A binder for the single-stranded DNA-binding protein of Staphylococcus epidermidis faces a chemically mixed surface. Its β-strands display aromatic rings among long, flexible, charged side chains. Covering a ring can be favorable, but covering the charge beside it carries a cost unless the binder supplies a polar partner in place of water.

Target sequence: MLNKIVIVGRMTKDAQIYEKEDNKIATFCVATERNYKDDNNEISTDYLLCKAFGKTATNIEKYTSQGTLVGITGQMRSRKYEKEGQTHFVTELYVETIKFMSPKNKNNETPSDNQFENNTYQPDDLEIIHI

The starting design is a helical minibinder of 66 residues: SISMAEFIADYMLHEAKQRLNPKQRAIFAKEIKKFYEKHKDDDINDDEAGDFVNKFEDLIDTLANQ

Here is the predicted structure of the unmutated complex.
């Protein structure tokens, strides 16, 4: 069975981390732009939900923040879930490798060059609460 | 510290709580307990952890749609 994806894109927000002791899962979203402009002369963006484990998750927490450019390889998985009486479909990229392609941005108090108004799109957050 | 098996079990029960009703969660918890007892002494690497997590997410999806 063939299932491999390769993307380059930007973190839409800092990764959500589920952590207990030395174990970690990072859940995050990557925005990747298409190679063409639409009828309104604008580039469409795809938002890809990603999940990473262990050392990869630790490195994502350490070396990425909102807007960081990353190169990712992994496998696509899908699932569906019920929330507030509605069926939702989720497709996630399970990360195998990651390359950090820009520095973690430490200072975002003043946007100096901002085509996104220093505000990136977020997917609907999955609530990871209460155990 | 906790094992990777315990961590996966804790994470998956956390995920199931949001998406399954009490009867479905009881079924899921039984499968999680089997997983934990089978693997609690295993040295699970990150790729294997991803495979287990995805398997249990598929099970949550299956239970949620029954």
């Amino acid at each position: 069975m063939l299932n491999k994806i390769v993307i380059v894109g930007r973190m839409t927000k800092d990764a959500q981390i589920y952590e207990k002791e030395d174990n970690k899962i990072a859940t995050f979203c990557v925005a990747t732009e298409r190679n063409y402009k639409d009828d309104n002369n604008e580039i469409s963006t795809d938002y890809l939900l990603c999940k990473a484990f262990g050392k990869t998750a630790t490195n994502i927490e350490k070396y990425t923040s909102q807007g960081t450019l990353v190169g990712i390889t992994g496998q696509m998985r899908s699932r569906k879930y019920e929330k507030e009486g509605q069926t939702h479909f989720v497709t996630e990229l399970y990360v195998e490798t990651i390359k950090f392609m820009s520095p973690k941005n430490k200072n975002n108090e003043t946007p100096s060059d901002n085509q996104f108004e220093n505000n990136t799109y977020q997917p609907d957050d999955l609530e990871i609460i209460h155990i | 510290s906790i094992s990777m098996a315990e961590f996966i079990a804790d994470y998956m029960l956390h995920e199931a709580k949001q998406r399954l009703n009490p009867k479905q969660r009881a079924i899921f918890a039984k499968e999680i307990k089997k997983f934990y007892e089978k693997h609690k002494d295993d040295d699970i690497n990150d790729d294997e952890a991803g495979d287990f997590v995805n398997k249990f997410e598929d099970l949550i999806d299956t239970l949620a749609n029954q």

Every structure and every effect on binding described here comes from a model that predicts complexes and scores their interfaces, with nothing measured. The starting design, which the model cannot place on the target with confidence, is the first incumbent. Each variant is made from the incumbent of the moment and compared with it.

## Variant 1: H14I and N54D

Replacing H14 in the binder's helix 1 with isoleucine and N54 in helix 3 with aspartate leaves the ranking just as poor. The pair adds a hydrophobic group and a negative charge, but no reliable binding mode emerges, and neither replacement is kept.

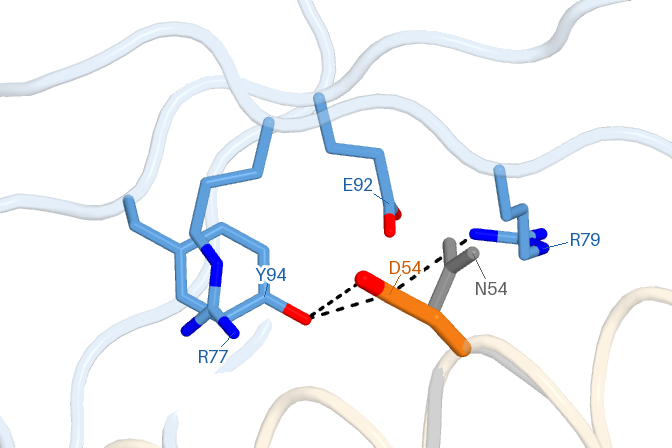
N54D with the old binder laid onto the new pose, showing the old side chain in gray, the new one in orange, and target R77, R79, E92 and Y94 in blue. These views use one predicted model apiece and draw its polar contacts as dashes; the text goes by what most predictions agree on, which may be fewer bonds.

## Variant 2: I2H and Y11V

I2H in the N-terminal loop and Y11V in helix 1 rank no higher than the start. One makes the terminus more polar and the other removes a ring, but the placement is too uncertain to assign contacts to either.

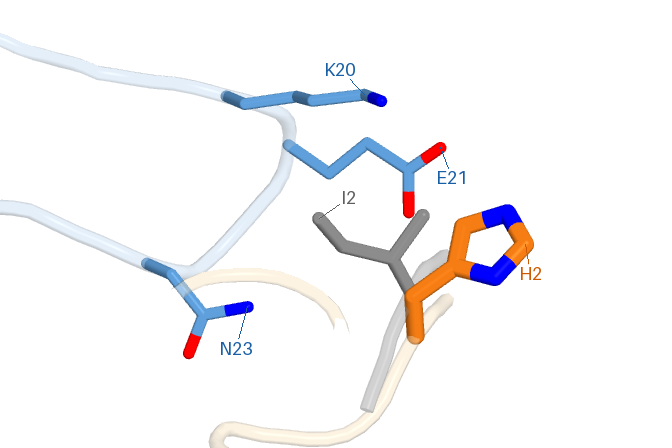
I2H, with target K20, E21 and N23.

## Variant 3: D10I

D10I, in helix 1, is level with the incumbent by the score. Trading this carboxylate for a branched hydrocarbon does not settle the binder anywhere.

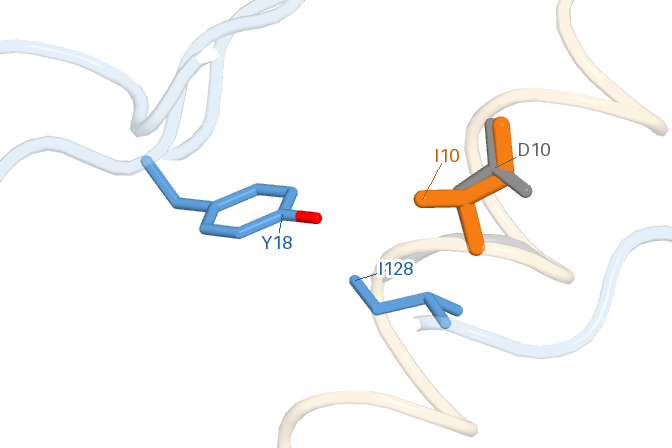
D10I with target Y18 and I128, the old binder overlaid on the new pose.

## Variant 4: H14I, G50F and A64K

The combination of H14I in helix 1 with G50F and A64K in helix 3 ranks as low as the start. Despite considerably more hydrophobic surface, the modelled complex remains unreliable.

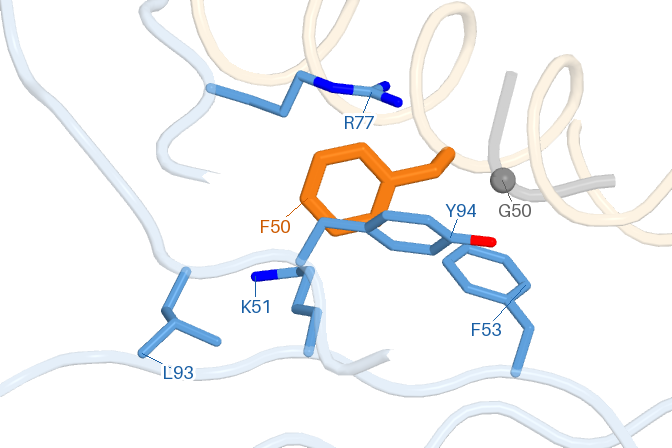
G50F, with target K51, F53, R77, L93 and Y94.

## Variant 5: S1N and N54D

Pairing S1N at the N-terminus with N54D brings no predicted advantage. As in variant 1, a design with an extra acid on helix 3 finds no convincing position.

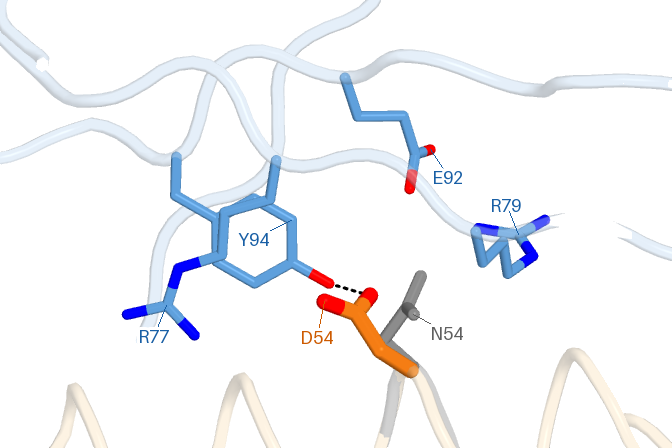
N54D with target R77, R79, E92 and Y94, the old binder overlaid on the new pose.

## Variant 6: H14V, K17T and Q18I

With H14V, K17T and Q18I, all in helix 1, the ranking stays poor. These β-branched residues generally suit strands better than helices, though without a trustworthy complex it is unclear whether that matters here.

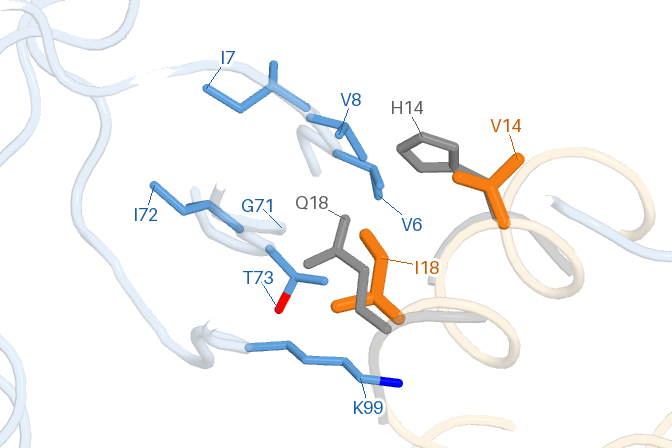
Q18I and H14V with target residues including V6, I7, V8 and I72, the old binder overlaid on the new pose.

## Variant 7: E57F

E57F, in helix 3, is neither superior nor inferior by the score. An aromatic ring in place of this acid still leaves the binder's location unresolved.

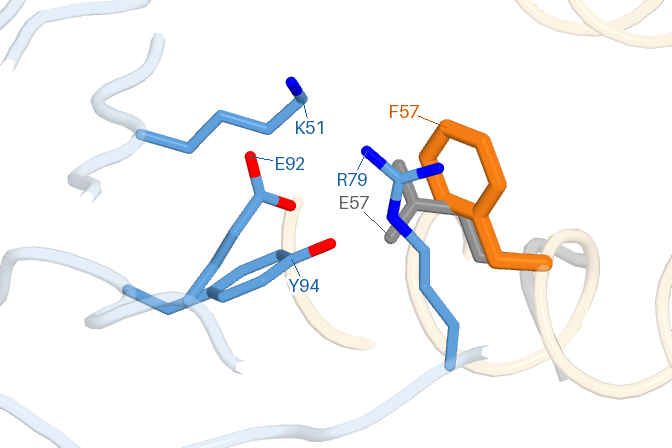
E57F, with target K51, R79, E92 and Y94.

## Variant 8: I2S

The loop replacement I2S also ties with the start. A small hydroxyl side chain yields no dependable interface, and the starting sequence remains the incumbent.

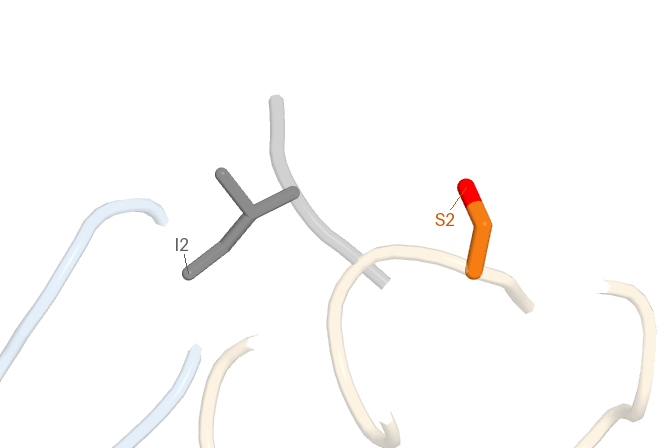
I2S, with the old binder overlaid on the new pose and no target residue close enough to draw.

## Variant 9: D47N and D58G

D47N and D58G, both in helix 3, rank far higher and are carried forward. The binder now has a defined position against the target's strands. Its N47 makes a backbone hydrogen bond with target R77, while G58 lies in glancing contact with target R79, K80 and Y81.

Removing acids beside basic target residues is hard to explain by charge attraction. A plausible inference is steric: glycine may let the helix approach the strand where an aspartate would be crowded or stripped of water. This variant alone cannot divide the credit between the replacements.

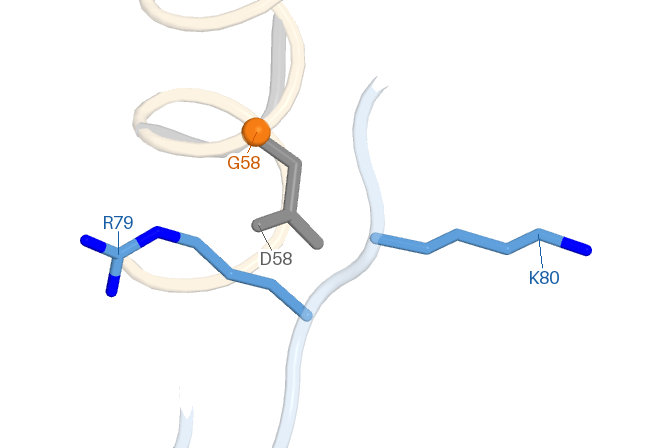
D58G with target R79 and K80, the old binder overlaid on the new pose.

## Variant 10: D46Y and G50F

Together, D46Y and G50F in helix 3 are predicted to be advantageous, and both enter the incumbent. Binder D46 already rests against target F53, and tyrosine extends that contact to G54. Binder G50 only grazes target F53, R77 and Y94, whereas phenylalanine lies against all of them as well as K51, E92 and L93.

Nearby, binder Y11 gains a hydrogen bond to target K51, binder D10 meets target K20, and binder N47 exchanges its backbone bond with target R77 for a side-chain one. Binder F7 loses contact with target E19.

Better coverage of the aromatic patch probably contributes, although neither ring is tested alone. G50F is also part of the unproductive variant 4, which suggests that any benefit depends on the rest of the helix fitting.

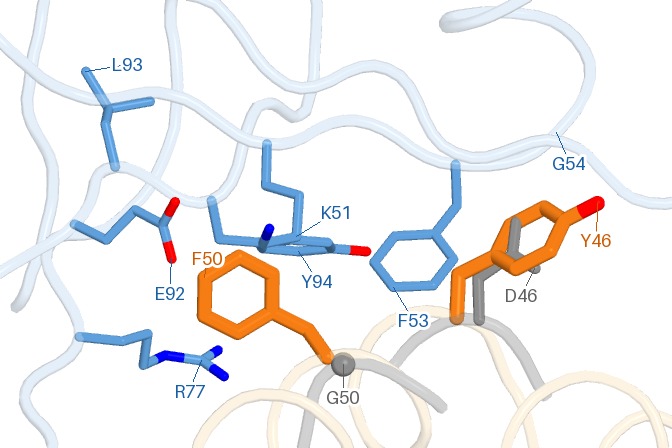
G50F and D46Y, with target K51, F53, G54, R77, E92, L93 and Y94.

## Variant 11: Y11F

Y11F is predicted to be tolerated, ranking about the same, and is not adopted. The binder's tyrosine touches target Y18 and I25 and hydrogen-bonds to K51. Phenylalanine keeps the hydrophobic contacts and simply leans on that lysine, so the hydroxyl appears dispensable. Binder T62 gains contact with target E82, while binder D10 and V53 lose their packing against target K20 and F53, respectively.

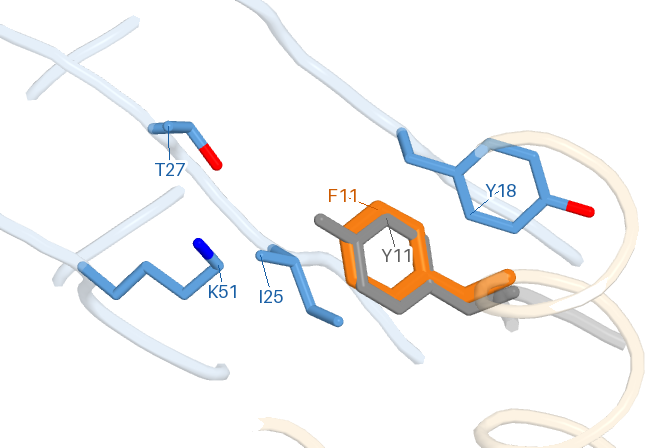
Y11F, with target Y18, I25, T27 and K51.

## Variant 12: F50N

F50N ranks slightly higher and becomes the incumbent. Asparagine gives up the ring's contacts with target K51, E92 and L93, but retains F53 and Y94 and forms a hydrogen bond to R77. Since this position faces both rings and charges, a polar interaction can apparently compensate for lost bulk.

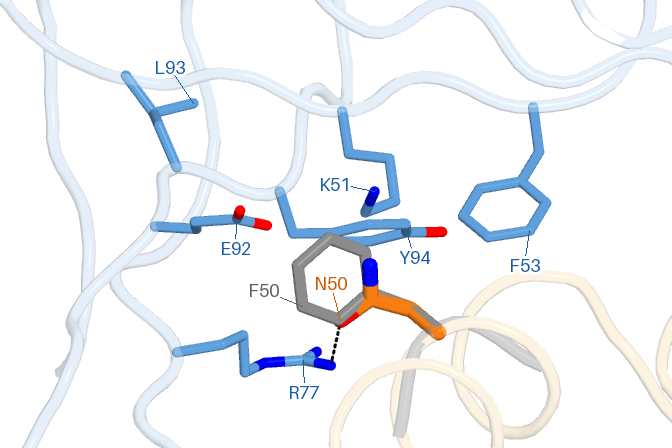
F50N, with target K51, F53, R77, E92, L93 and Y94.

## Variant 13: N47D

The reversion N47D is slightly superior by the score and is kept. The hydrogen bond to target R77 becomes a salt bridge, and the backbone hydrogen bond with target Y94 persists, though packing against that tyrosine recedes. Binder N50 loses its own bond to the arginine, which may limit the gain.

The design evidently does not need asparagine at position 47. That points to D58G as the likelier source of the advance in variant 9, with the caveat that the surrounding sequence has changed.

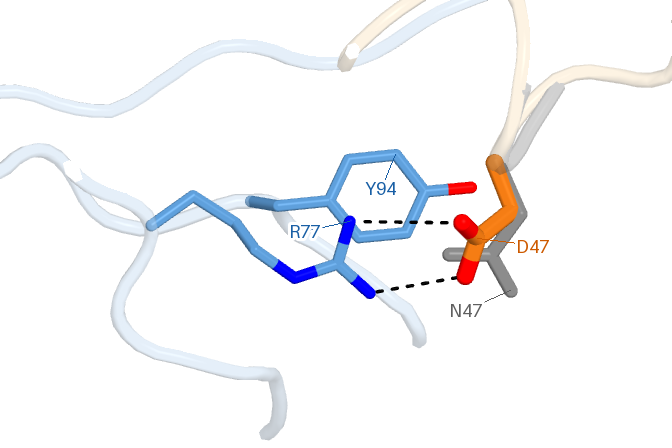
N47D, with target R77 and Y94.

## Variant 14: S3L and Y11M

S3L in the N-terminal loop and Y11M in helix 1 are predicted to be severely damaging, and both are discarded. In the incumbent, S3 only brushes target N23, while Y11 sits against target Y18 and I25. After the replacements, the model can no longer position the binder reliably.

Because phenylalanine is tolerated at position 11, losing the rigid ring is a reasonable suspect. Harm from the leucine cannot be excluded.

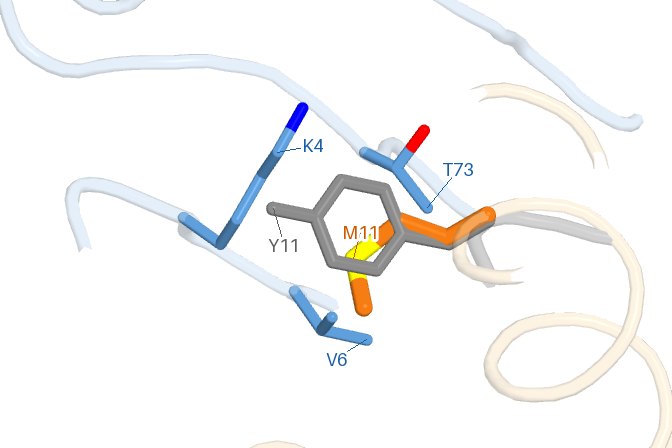
Y11M with target K4, V6 and T73, the old binder overlaid on the new pose.

## Variant 15: Y11F, N50F and D61E

A variant combining Y11F, N50F and D61E ranks higher, and all three replacements carry forward. Binder F11 holds the contacts with target Y18 and I25 and adds K51. Binder F50 again reaches beyond target F53 and Y94 to K51, R77, E92 and L93. In helix 3, E61 preserves the aspartate's salt bridge with target R79 and its contact with Y81. Binder I2 also gains a backbone hydrogen bond with target N23.

No single cause stands out. Y11F alone is neutral in variant 11, and phenylalanine is slightly inferior to asparagine at position 50 in variant 12. The ring may be more useful now that binder D47 pairs with target R77, or the longer glutamate may form its salt bridge with less strain.

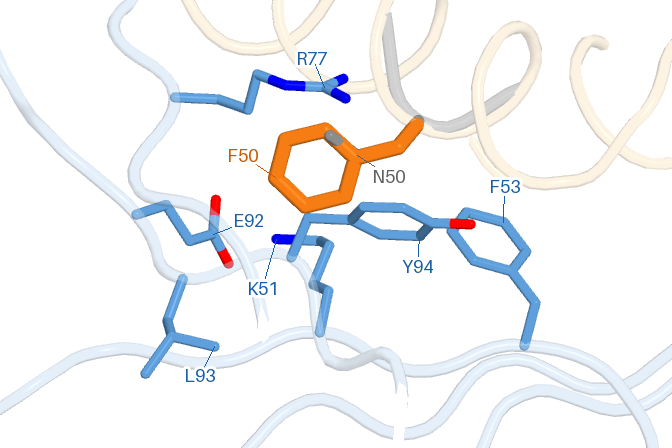
N50F, with target K51, F53, R77, E92, L93 and Y94.

## Variant 16: Q18K and D42E

Q18K in helix 1 and D42E in a loop leave the ranking essentially unchanged, so the incumbent stands. Neither original residue has a persistent target partner. The lysine just reaches target Q16, and the glutamate stays out of contact. Binder E61 adds packing against target R79 while binder I2 loses its backbone bond with target N23, to no evident net effect.

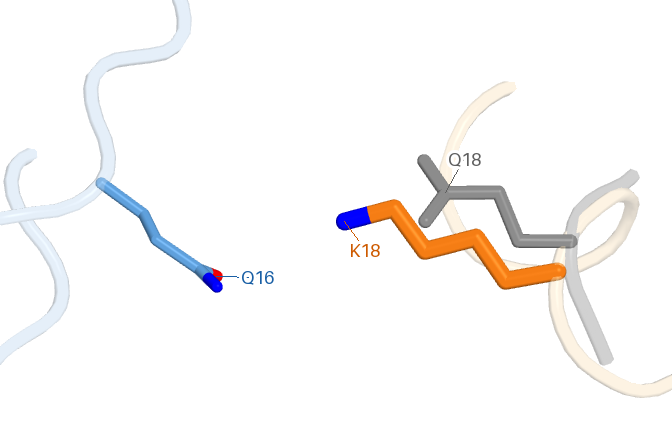
Q18K, with target Q16.

## Variant 17: D42E and K55Y

D42E with K55Y in helix 3 is predicted to be tolerated but offers no gain, and neither is retained. Both positions lack steady target contact before and after. Even on an interface helix, a new ring seems to add little unless it meets the target.

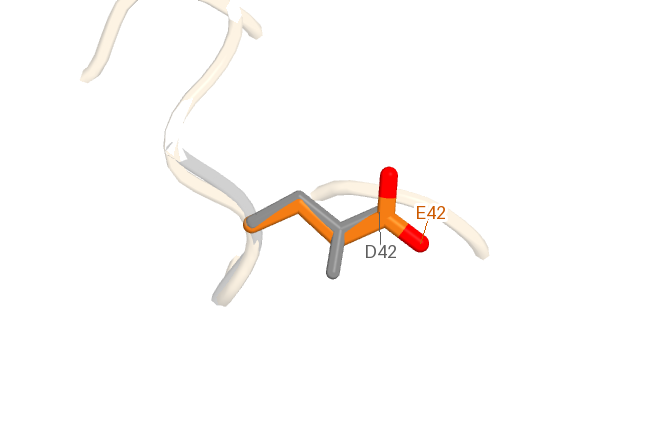
D42E, with no target residue close enough to draw.

## Variant 18: Q24K

By the score, Q24K in helix 2 is on a par with the incumbent, which stays. Neither side chain engages the target. Binder I2 loses its contact with target E21 and its backbone bond with N23, suggesting that these terminal interactions count for little.

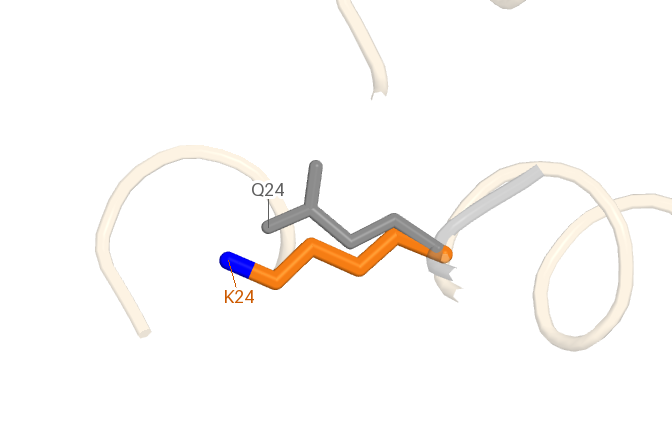
Q24K, with no target residue near enough to show.

## Variant 19: D10V

D10V, in helix 1, ranks lower and is dropped. The aspartate lies against target K20 and forms a salt bridge with it, whereas valine contacts target Y18 and L126. The target's C-terminal tail also meets binder E6 through L126, and binder A9 and L13 through I129, while binder I2 loses target E21.

These new contacts apparently fail to repay the lost charge pair. The neutral result for D10I in variant 3 is compatible with this reading, since that background has no defined interface to lose.

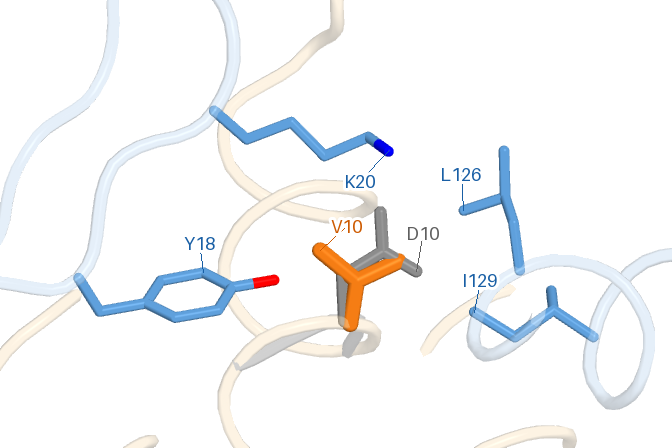
D10V with target Y18, K20, L126 and I129, the old binder overlaid on the new pose.

## The resulting design

Variant 15 is the best design overall: SISMAEFIADFMLHEAKQRLNPKQRAIFAKEIKKFYEKHKDDDINYDEAFDFVNKFEGLIETLANQ

It differs from the start by Y11F, D46Y, G50F, D58G and D61E, ranks far higher, and has a confidently predicted interface.

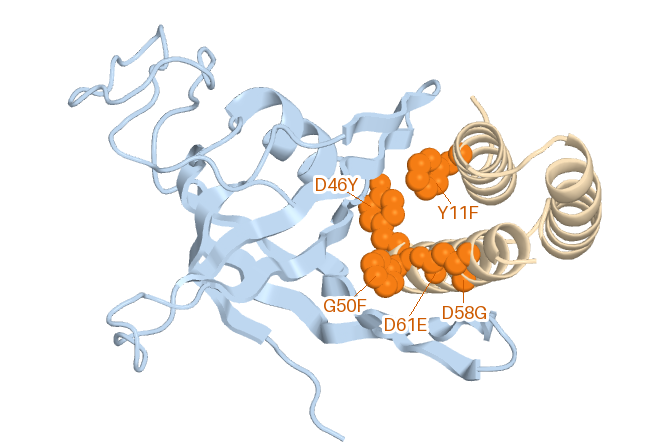
The whole final complex, with the target in pale blue, the binder in pale orange, and side chains that differ from the start as orange spheres.

## What this target wants

The predictions favor a hydrophobic center bordered by acids. On binder helix 3, Y46, A49, F50 and V53 gather around target F53, with F50 also reaching target Y94. Position 50 accepts either a broad ring or a hydrogen-bonding asparagine. On helix 1, F7 and F11 cover target Y18 and I25, and position 11 does about equally well with phenylalanine or tyrosine.

Around this center, binder D10 pairs with target K20, binder D47 and D51 with target R77, and binder E61 with target R79. Binder N54 and T62 hydrogen-bond to the target backbone at S78 and E82. Single replacements support the acids at positions 10 and, more modestly, 47, while the other polar roles rest on modelled contacts.

Placement seems to matter more than overall charge, since position 58 appears to favor glycine over aspartate even beside basic target residues. The predictions argue against trading the acid at position 10 for a hydrophobic group and, less certainly, against removing the ring at position 11. Replacements at binder positions 18, 24, 42 and 55, at or beyond the edge of the interface, bring no predicted gain in binding.